Designing a minibinder for bacterial phosphoglycerate mutase

The target is a bacterial phosphoglycerate mutase. Its site for the binder is an arginine-rich surface where helices meet a strand and neighbouring loops.

Target sequence: MSSETIISTLRHAHTLFNAEKRYAGTIDIPLSEAGIRDARKAAAKLAEMKFEVVVTSTQKRAFETAQILVGDSVRIIRNKLCNERNFGVMEGLTWDDIQSLQPPILMISVGNDLHTVNPKGGEPFEAVWERAKKIRRFLFKEYEGSNILVVSHGVFLQMLHGVLRGLSCIESLGNYPANLELARFRFSGRRLMEENIVKLSDAVLFKW

Starting binder, a helical design of 77 residues: MSRLEKEVEEIKEELKEAVKEVKEKGLVPEETAEEFVKKYESLEKALKAAKENPSDEKFDDIYFAFANLKSTVRNSR

Co-folded model of the target and the binder:
Amino acid sequence: MSSETIISTLRHAHTLFNAEKRYAGTIDIPLSEAGIRDARKAAAKLAEMKFEVVVTSTQKRAFETAQILVGDSVRIIRNKLCNERNFGVMEGLTWDDIQSLQPPILMISVGNDLHTVNPKGGEPFEAVWERAKKIRRFLFKEYEGSNILVVSHGVFLQMLHGVLRGLSCIESLGNYPANLELARFRFSGRRLMEENIVKLSDAVLFKW
Amino acid sequence: MSRLEKEVEEIKEELKEAVKEVKEKGLVPEETAEEFVKKYESLEKALKAAKENPSDEKFDDIYFAFANLKSTVRNSR
Repeated sequence: MSSETIISTLRHAHTLFNAEKRYAGTIDIPLSEAGIRDARKAAAKLAEMKFEVVVTSTQKRAFETAQILVGDSVRIIRNKLCNERNFGVMEGLTWDDIQSLQPPILMISVGNDLHTVNPKGGEPFEAVWERAKKIRRFLFKEYEGSNILVVSHGVFLQMLHGVLRGLSCIESLGNYPANLELARFRFSGRRLMEENIVKLSDAVLFKW
Repeated sequence: MSRLEKEVEEIKEELKEAVKEVKEKGLVPEETAEEFVKKYESLEKALKAAKENPSDEKFDDIYFAFANLKSTVRNSR
């Protein structure tokens, strides 16, 4: 008989860099006051979902979101493989700032969105995708049959969603999560049976 | 045989049937059907190799590779 595993993913709450459309990456920016308020509202909805374990990044914005959402009621495991993409030379810069960089940042278009391919000193998407595969293996190895919450970051969750769906790295670029957007994936064994989005906040969608 | 290895065998057979269907019924161009067959055969070879030195990581990766190809085959129709 196949086990039922539920993996829910959630992008951390709003930060000041999100408001400024500024790349954080490895910069350990904390939640904004608005982000904290929104996370507290989301916590009430999450209590009804009865998560058994939380896996989060080692970065403050994700860990603080997780702490607000579940407090001491659920074990929180910090794993650096869930950290955001290292954006290298783009870190601390806005979209407008990076347009002036020399040498220029390589871009690709997926849908209506532009994606930076290989910023100097940063991670290519393939590196993030490989980390996401490791997290998928970790979740099933350690927590198969559990109701799991993963609190992480935009690009990392984009890649994790792709690996949970069995997509390639490039195919994964088409689905970027908003702050506090919860995506739910239900598995029977390894077979993906159902996925859906659960809205936890009235906050406007931010891709940054 | 482990439960995960059994799941790999199951998704493999589902993919085999999906590839057979699109090829036999002409649901995709012939070149595309041949590409699916070649990809299926490559994954089957990888599974055979994984069984010689098994690990859950190998079976997990192979499962999702079969699942990815199955999704590609279904979306091509």

All structures and binding effects here are computed, not measured. Helices 1 and 3 of the binder face the target's Arg136, Arg137, Arg190 and Arg191. Each mutant is made from the best binder so far, called the reference, and compared with it.

Does Y63V at least match the reference? No, it is predicted to fall short. The binder's Tyr63 lies against target Arg190 and Arg191 and hydrogen bonds to the latter's backbone. Valine lacks both ring and hydroxyl, and no reliable binding arrangement emerges.

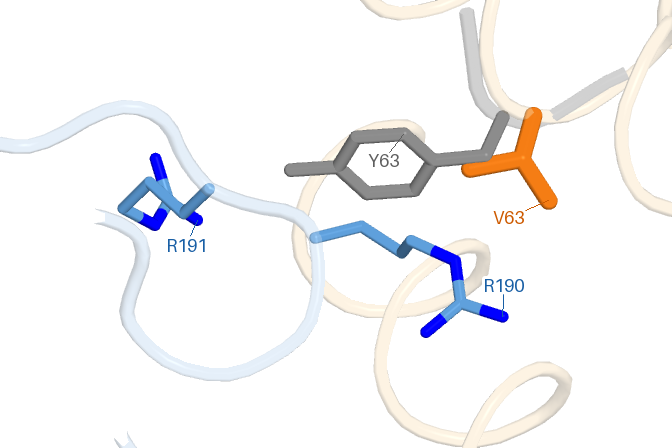
Y63V beside target Arg190 and Arg191, with the old side chain gray, the new one orange and target residues blue. The close-ups each come from a single predicted structure, whose polar contacts are dashed; the description keeps to bonds found in a majority of the models.

Does D61Q reduce affinity? Yes, predicted affinity drops. The binder's Asp61 forms salt bridges with target Arg136 and Arg137. Glutamine's contacts are uncertain, but losing the negative charge is a likely cause.

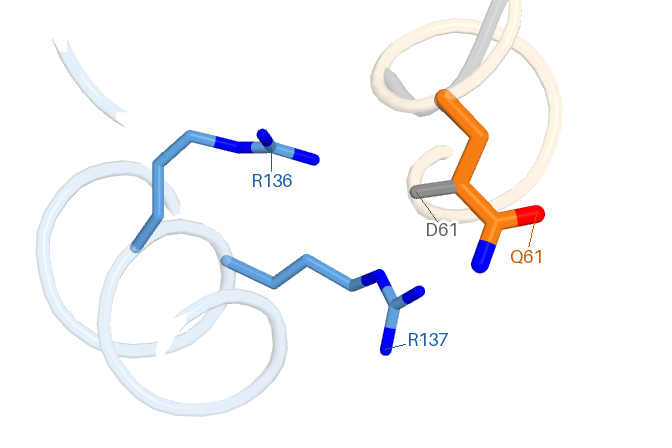
D61Q beside target Arg136 and Arg137.

Does D60Q bind more or less tightly than the reference? Less tightly, by prediction. The binder's Asp60 pairs with target Arg136 and Arg190, linking a helix to a loop. The mutant cannot be placed reliably, perhaps because a neutral amide holds these arginines poorly.

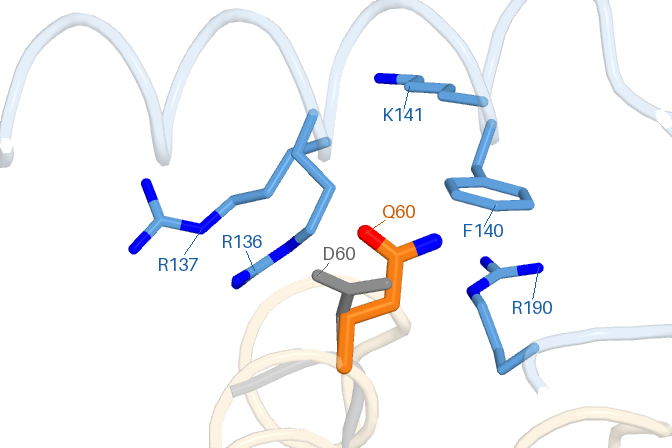
D60Q among target Arg136, Arg137, Phe140 and Arg190.

How does binding shift with E57W+F64W? It is expected to weaken. The binder's Glu57 rests on target Arg137, while its Phe64 nestles against target Arg136, Phe140 and Arg190. Tryptophan may be too bulky, but the new geometry is unsettled and neither substitution is tested alone.

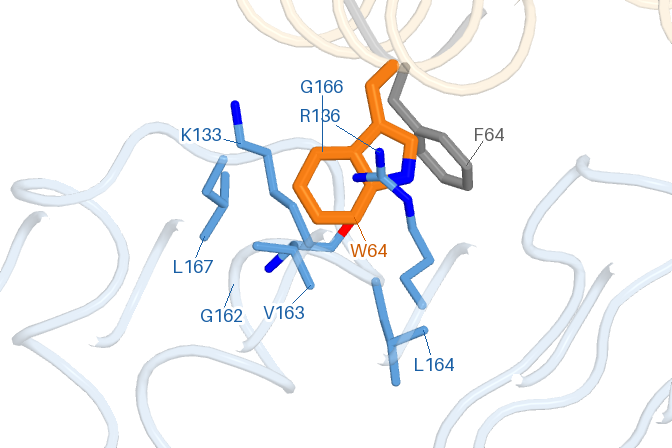
F64W near target Arg136, Val163, Leu164 and Gly166.

Is E57L at least as good as the reference? No, its predicted binding is weaker. Leucine's position is unclear, but it cannot offer the attraction to target Arg137 that glutamate presumably supplies.

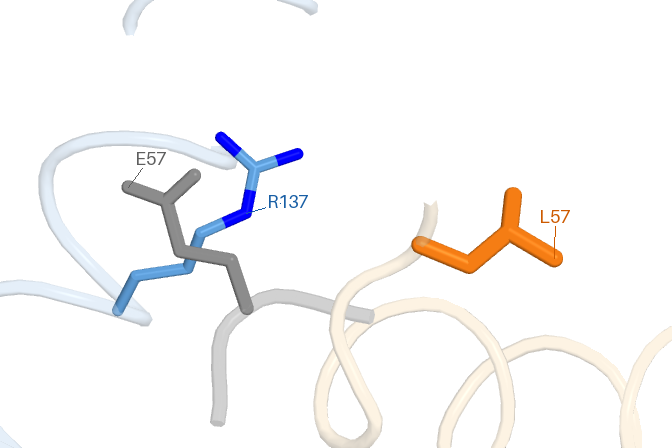
E57L beside target Arg137.

Does L4W lower affinity? Yes, computed affinity falls. The binder's Leu4 leans on target Arg190. A large indole may fit there less well, although the mutant gives no dependable structure to confirm this.

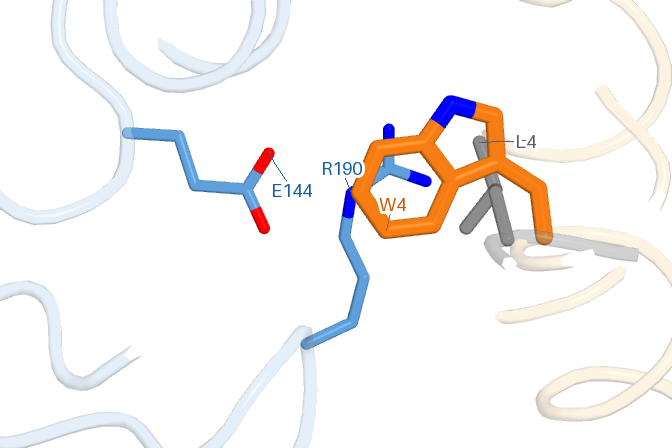
L4W near target Glu144 and Arg190.

Does E7Q+N68L bind more or less avidly? About equally, by prediction, but in a different orientation. In the reference, Glu7 hydrogen bonds to the backbone of target Arg190, and Asn68 sits against target Gly166. In the mutant, Gln7 only grazes target Val110, Ile170 and Glu171, while Leu68 meets the target's hydrophobic Leu106 and Ile108. This says little about either substitution at the original site, and neither is kept.

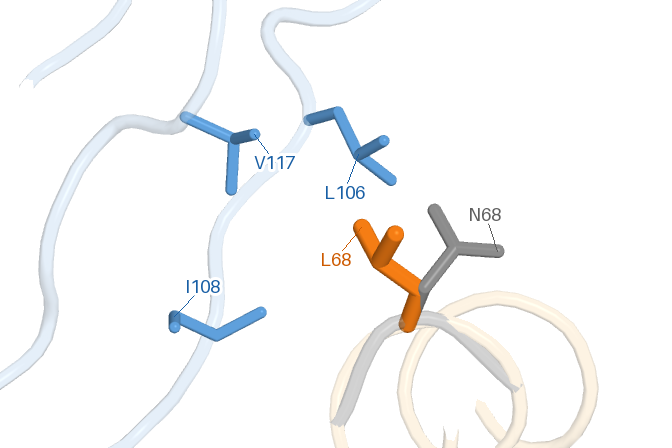
N68L near target Leu106, Ile108 and Val117.

What happens to binding with K70L? It is predicted to weaken. The binder's Lys70 lies near target Arg191, also positive, so removing the charge might seem helpful. Yet the mutant finds no convincing placement, and the contacts do not explain the loss.

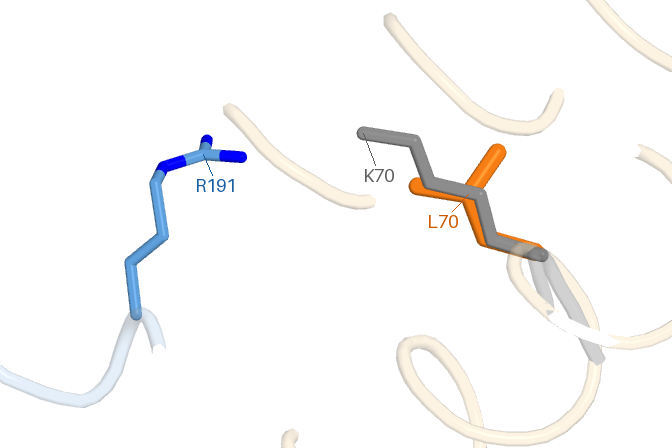
K70L beside target Arg191.

Can E7K+D60P keep up with the reference? No, modelled binding is worse, with no clear geometry. Lysine puts a positive charge where Glu7 bonds to the backbone of target Arg190. Proline removes the salt bridges of binder Asp60 and may distort helix 3. Either could be responsible.

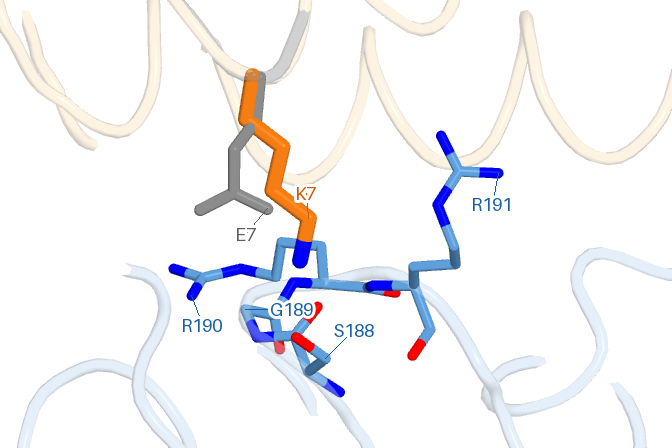
E7K near target Ser188, Gly189, Arg190 and Arg191.

Does E14Y cost affinity? Yes, according to the prediction. The binder's Glu14 forms a salt bridge with target Arg191. Where tyrosine settles is uncertain, but its neutral ring probably cannot replace that pairing.

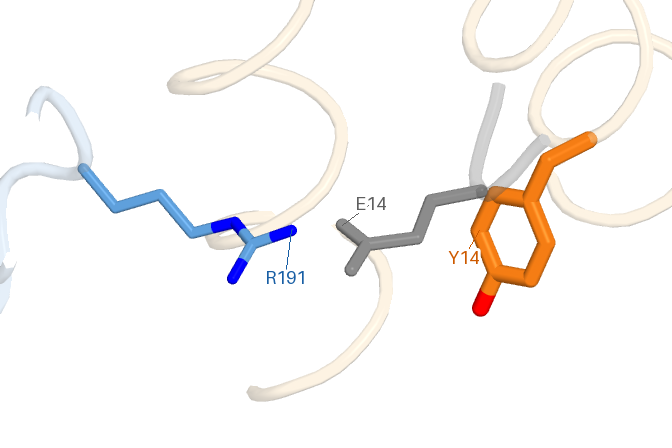
E14Y beside target Arg191.

Does E7W+D61E hold the target more or less firmly? Less firmly, as modelled, and its contacts are unresolved. Tryptophan removes the carboxylate that bonds to target Arg190's backbone. Glutamate keeps the charge facing target Arg136 and Arg137 but extends it farther. Whether that length matters cannot be separated from the effect of E7W.

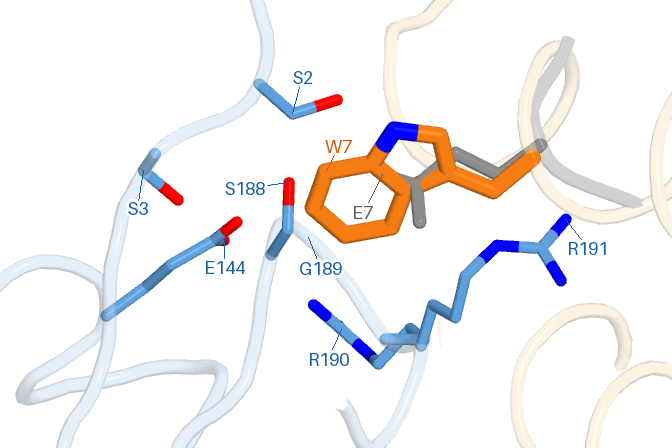
E7W near target Glu144, Gly189, Arg190 and Arg191.

How does binding respond to D60H+Y63F? It is expected to decline. Histidine gives up the negative charge between target Arg136 and Arg190, and phenylalanine lacks the hydroxyl for bonding to target Arg191's backbone. Both losses are plausible causes, though the mutant has no trustworthy bound structure.

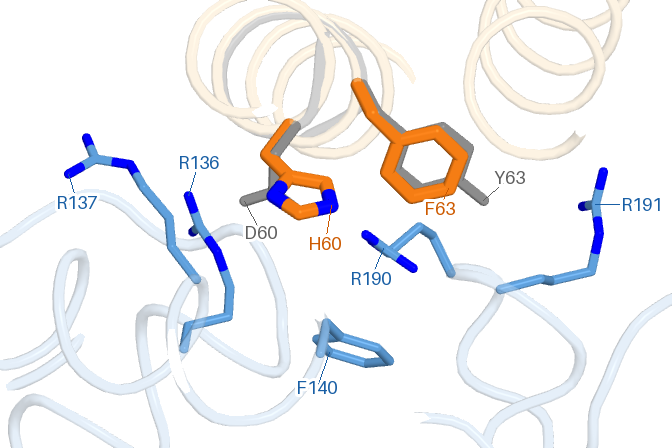
D60H+Y63F near target Arg136, Arg190 and Arg191.

Does Y63K measure up to the reference? No, it is predicted to bind worse, in no well-defined position. Lysine replaces the ring with a positive charge beside target Arg190 and Arg191. Together with Y63V, this suggests that tyrosine's packing and hydrogen bonding are hard to replace.

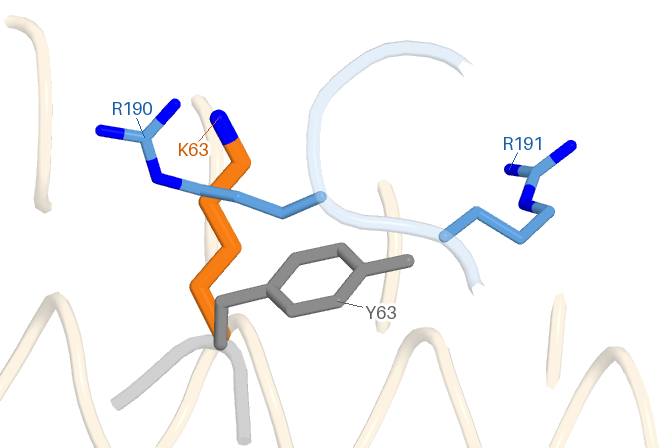
Y63K beside target Arg190 and Arg191.

Does N68G reduce affinity? No, it raises predicted affinity greatly. Where Asn68 sits against target Gly166, glycine only brushes target Arg165 and Gly166. Elsewhere, binder Glu57 gains a salt bridge with target Arg137, and binder Phe64 reaches target Leu164. Removing the side chain may let helix 3 seat more snugly at this site. This mutant becomes the reference.

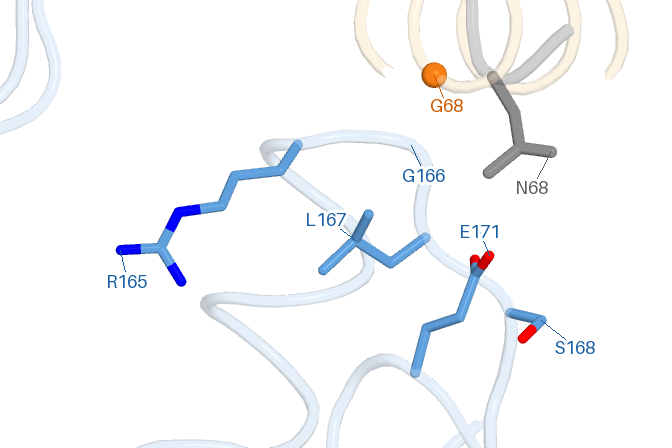
N68G near target Arg165, Gly166 and Glu171.

Does E14N+E57N bind more or less tightly? Far less tightly, by prediction. The binder's Glu14 and Glu57 form salt bridges with target Arg191 and Arg137, respectively. Shorter, neutral asparagines cannot do so, which may be why no stable placement appears. Their separate effects are unknown.

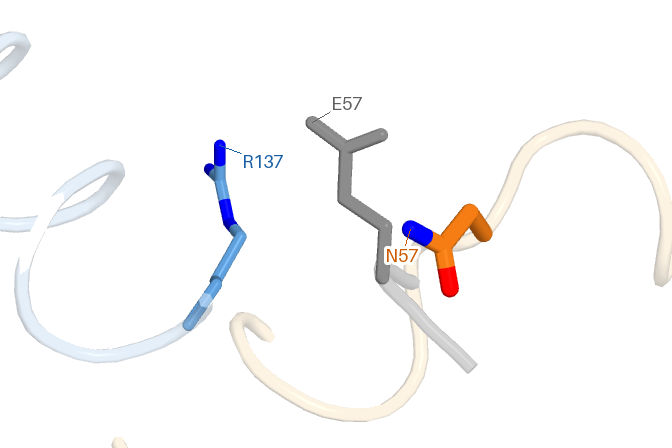
E57N beside target Arg137.

Which way does binding move with R3K+K70R? It is predicted to strengthen. The binder's Arg3 pairs with target Glu144 in the starting design, but in the current reference it merely skims target Ser3. Lys3 restores that salt bridge, while Arg70, like the lysine before it, stays near the positive Arg191 of the target. The restored bridge is a plausible explanation, but neither substitution is isolated. Both join N68G in the reference.

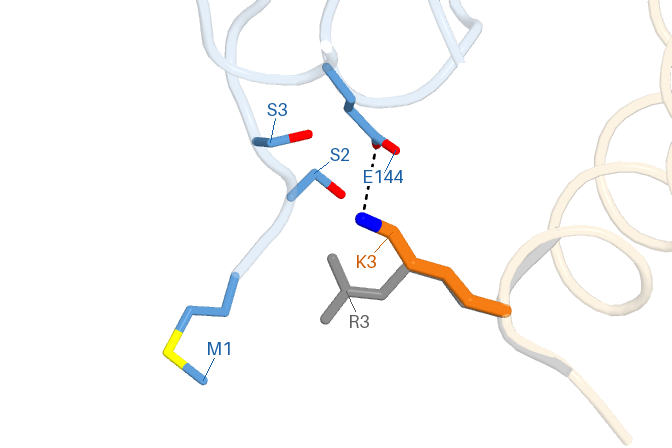
R3K near target Met1, Ser2, Ser3 and Glu144.

Is E57Y+D61K a match for the reference? No, its predicted binding falls far short. The substitutions remove acids that pair with target Arg136 and Arg137, and lysine adds a positive charge there. Lost attraction and added repulsion are likely, though the new contacts remain uncertain.

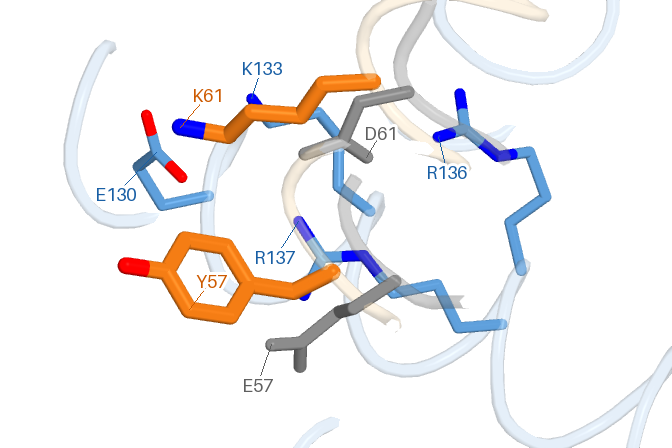
E57Y+D61K near target Glu130, Lys133, Arg136 and Arg137.

Does F64Y+R70L diminish affinity? Yes, computed affinity drops sharply. The binder's Phe64 contacts target Arg136, Phe140, Leu164, Phe187 and Arg190. Tyr64 loses the target's Phe140 and Phe187, while gaining contact with Gly166 and a hydrogen bond to Arg190's backbone. The binder's Leu70 makes no lasting contact, where arginine lies near target Arg191. A hydroxyl may suit this hydrophobic patch poorly, but leucine at position 70 also fares worse in K70L, so tyrosine cannot take all the blame.

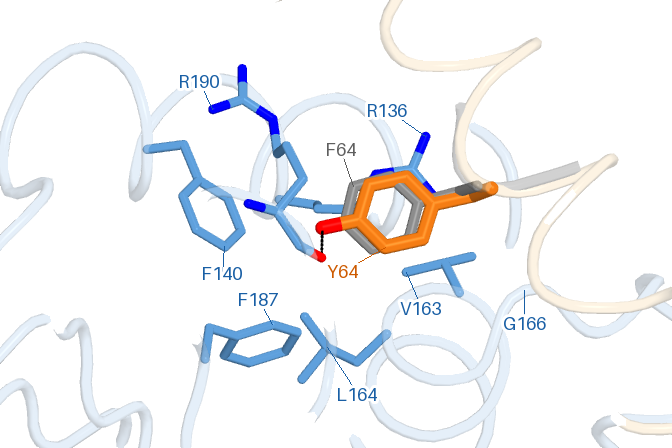
F64Y among target Arg136, Phe140, Leu164, Gly166, Phe187 and Arg190.

The best design carries R3K+N68G+K70R. It is predicted to bind far better than the starting binder, with a confidently modelled interface.

Final sequence: MSKLEKEVEEIKEELKEAVKEVKEKGLVPEETAEEFVKKYESLEKALKAAKENPSDEKFDDIYFAFAGLRSTVRNSR

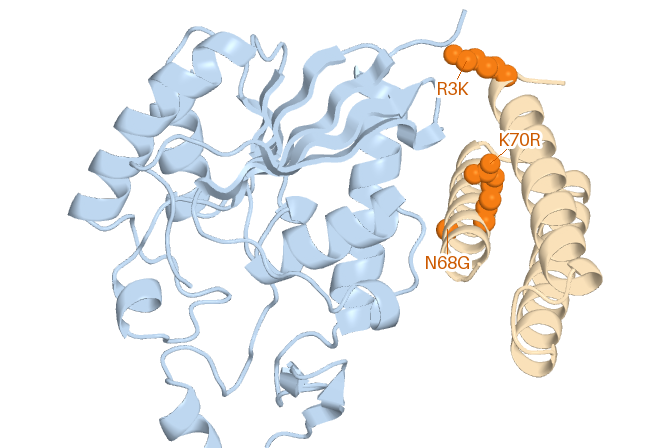
The final complex, with the target pale blue, the binder pale orange and the R3K+N68G+K70R substitutions as orange spheres.

The predictions favor a binder that meets this target's arginines with acids. On helix 3, Glu57, Asp60 and Asp61 engage the cluster of target Arg136, Arg137 and Arg190. On helix 1, Glu14 pairs with target Arg191 and Glu7 bonds to target Arg190's backbone. Packing comes from the binder's Phe64 in the patch formed by target Phe140, Leu164 and Phe187, and from its Leu4 and Tyr63 along target Arg190, with the tyrosine also bonding to the target backbone.

They also favor glycine at binder position 68, opposite target Gly166, and the combination of lysine at 3, facing target Glu144, with arginine at 70. They weigh against neutralizing or reversing the salt-bridging acids, replacing Tyr63, enlarging the packing residues, and putting leucine at 70, even though a positive charge there looks unfavorable.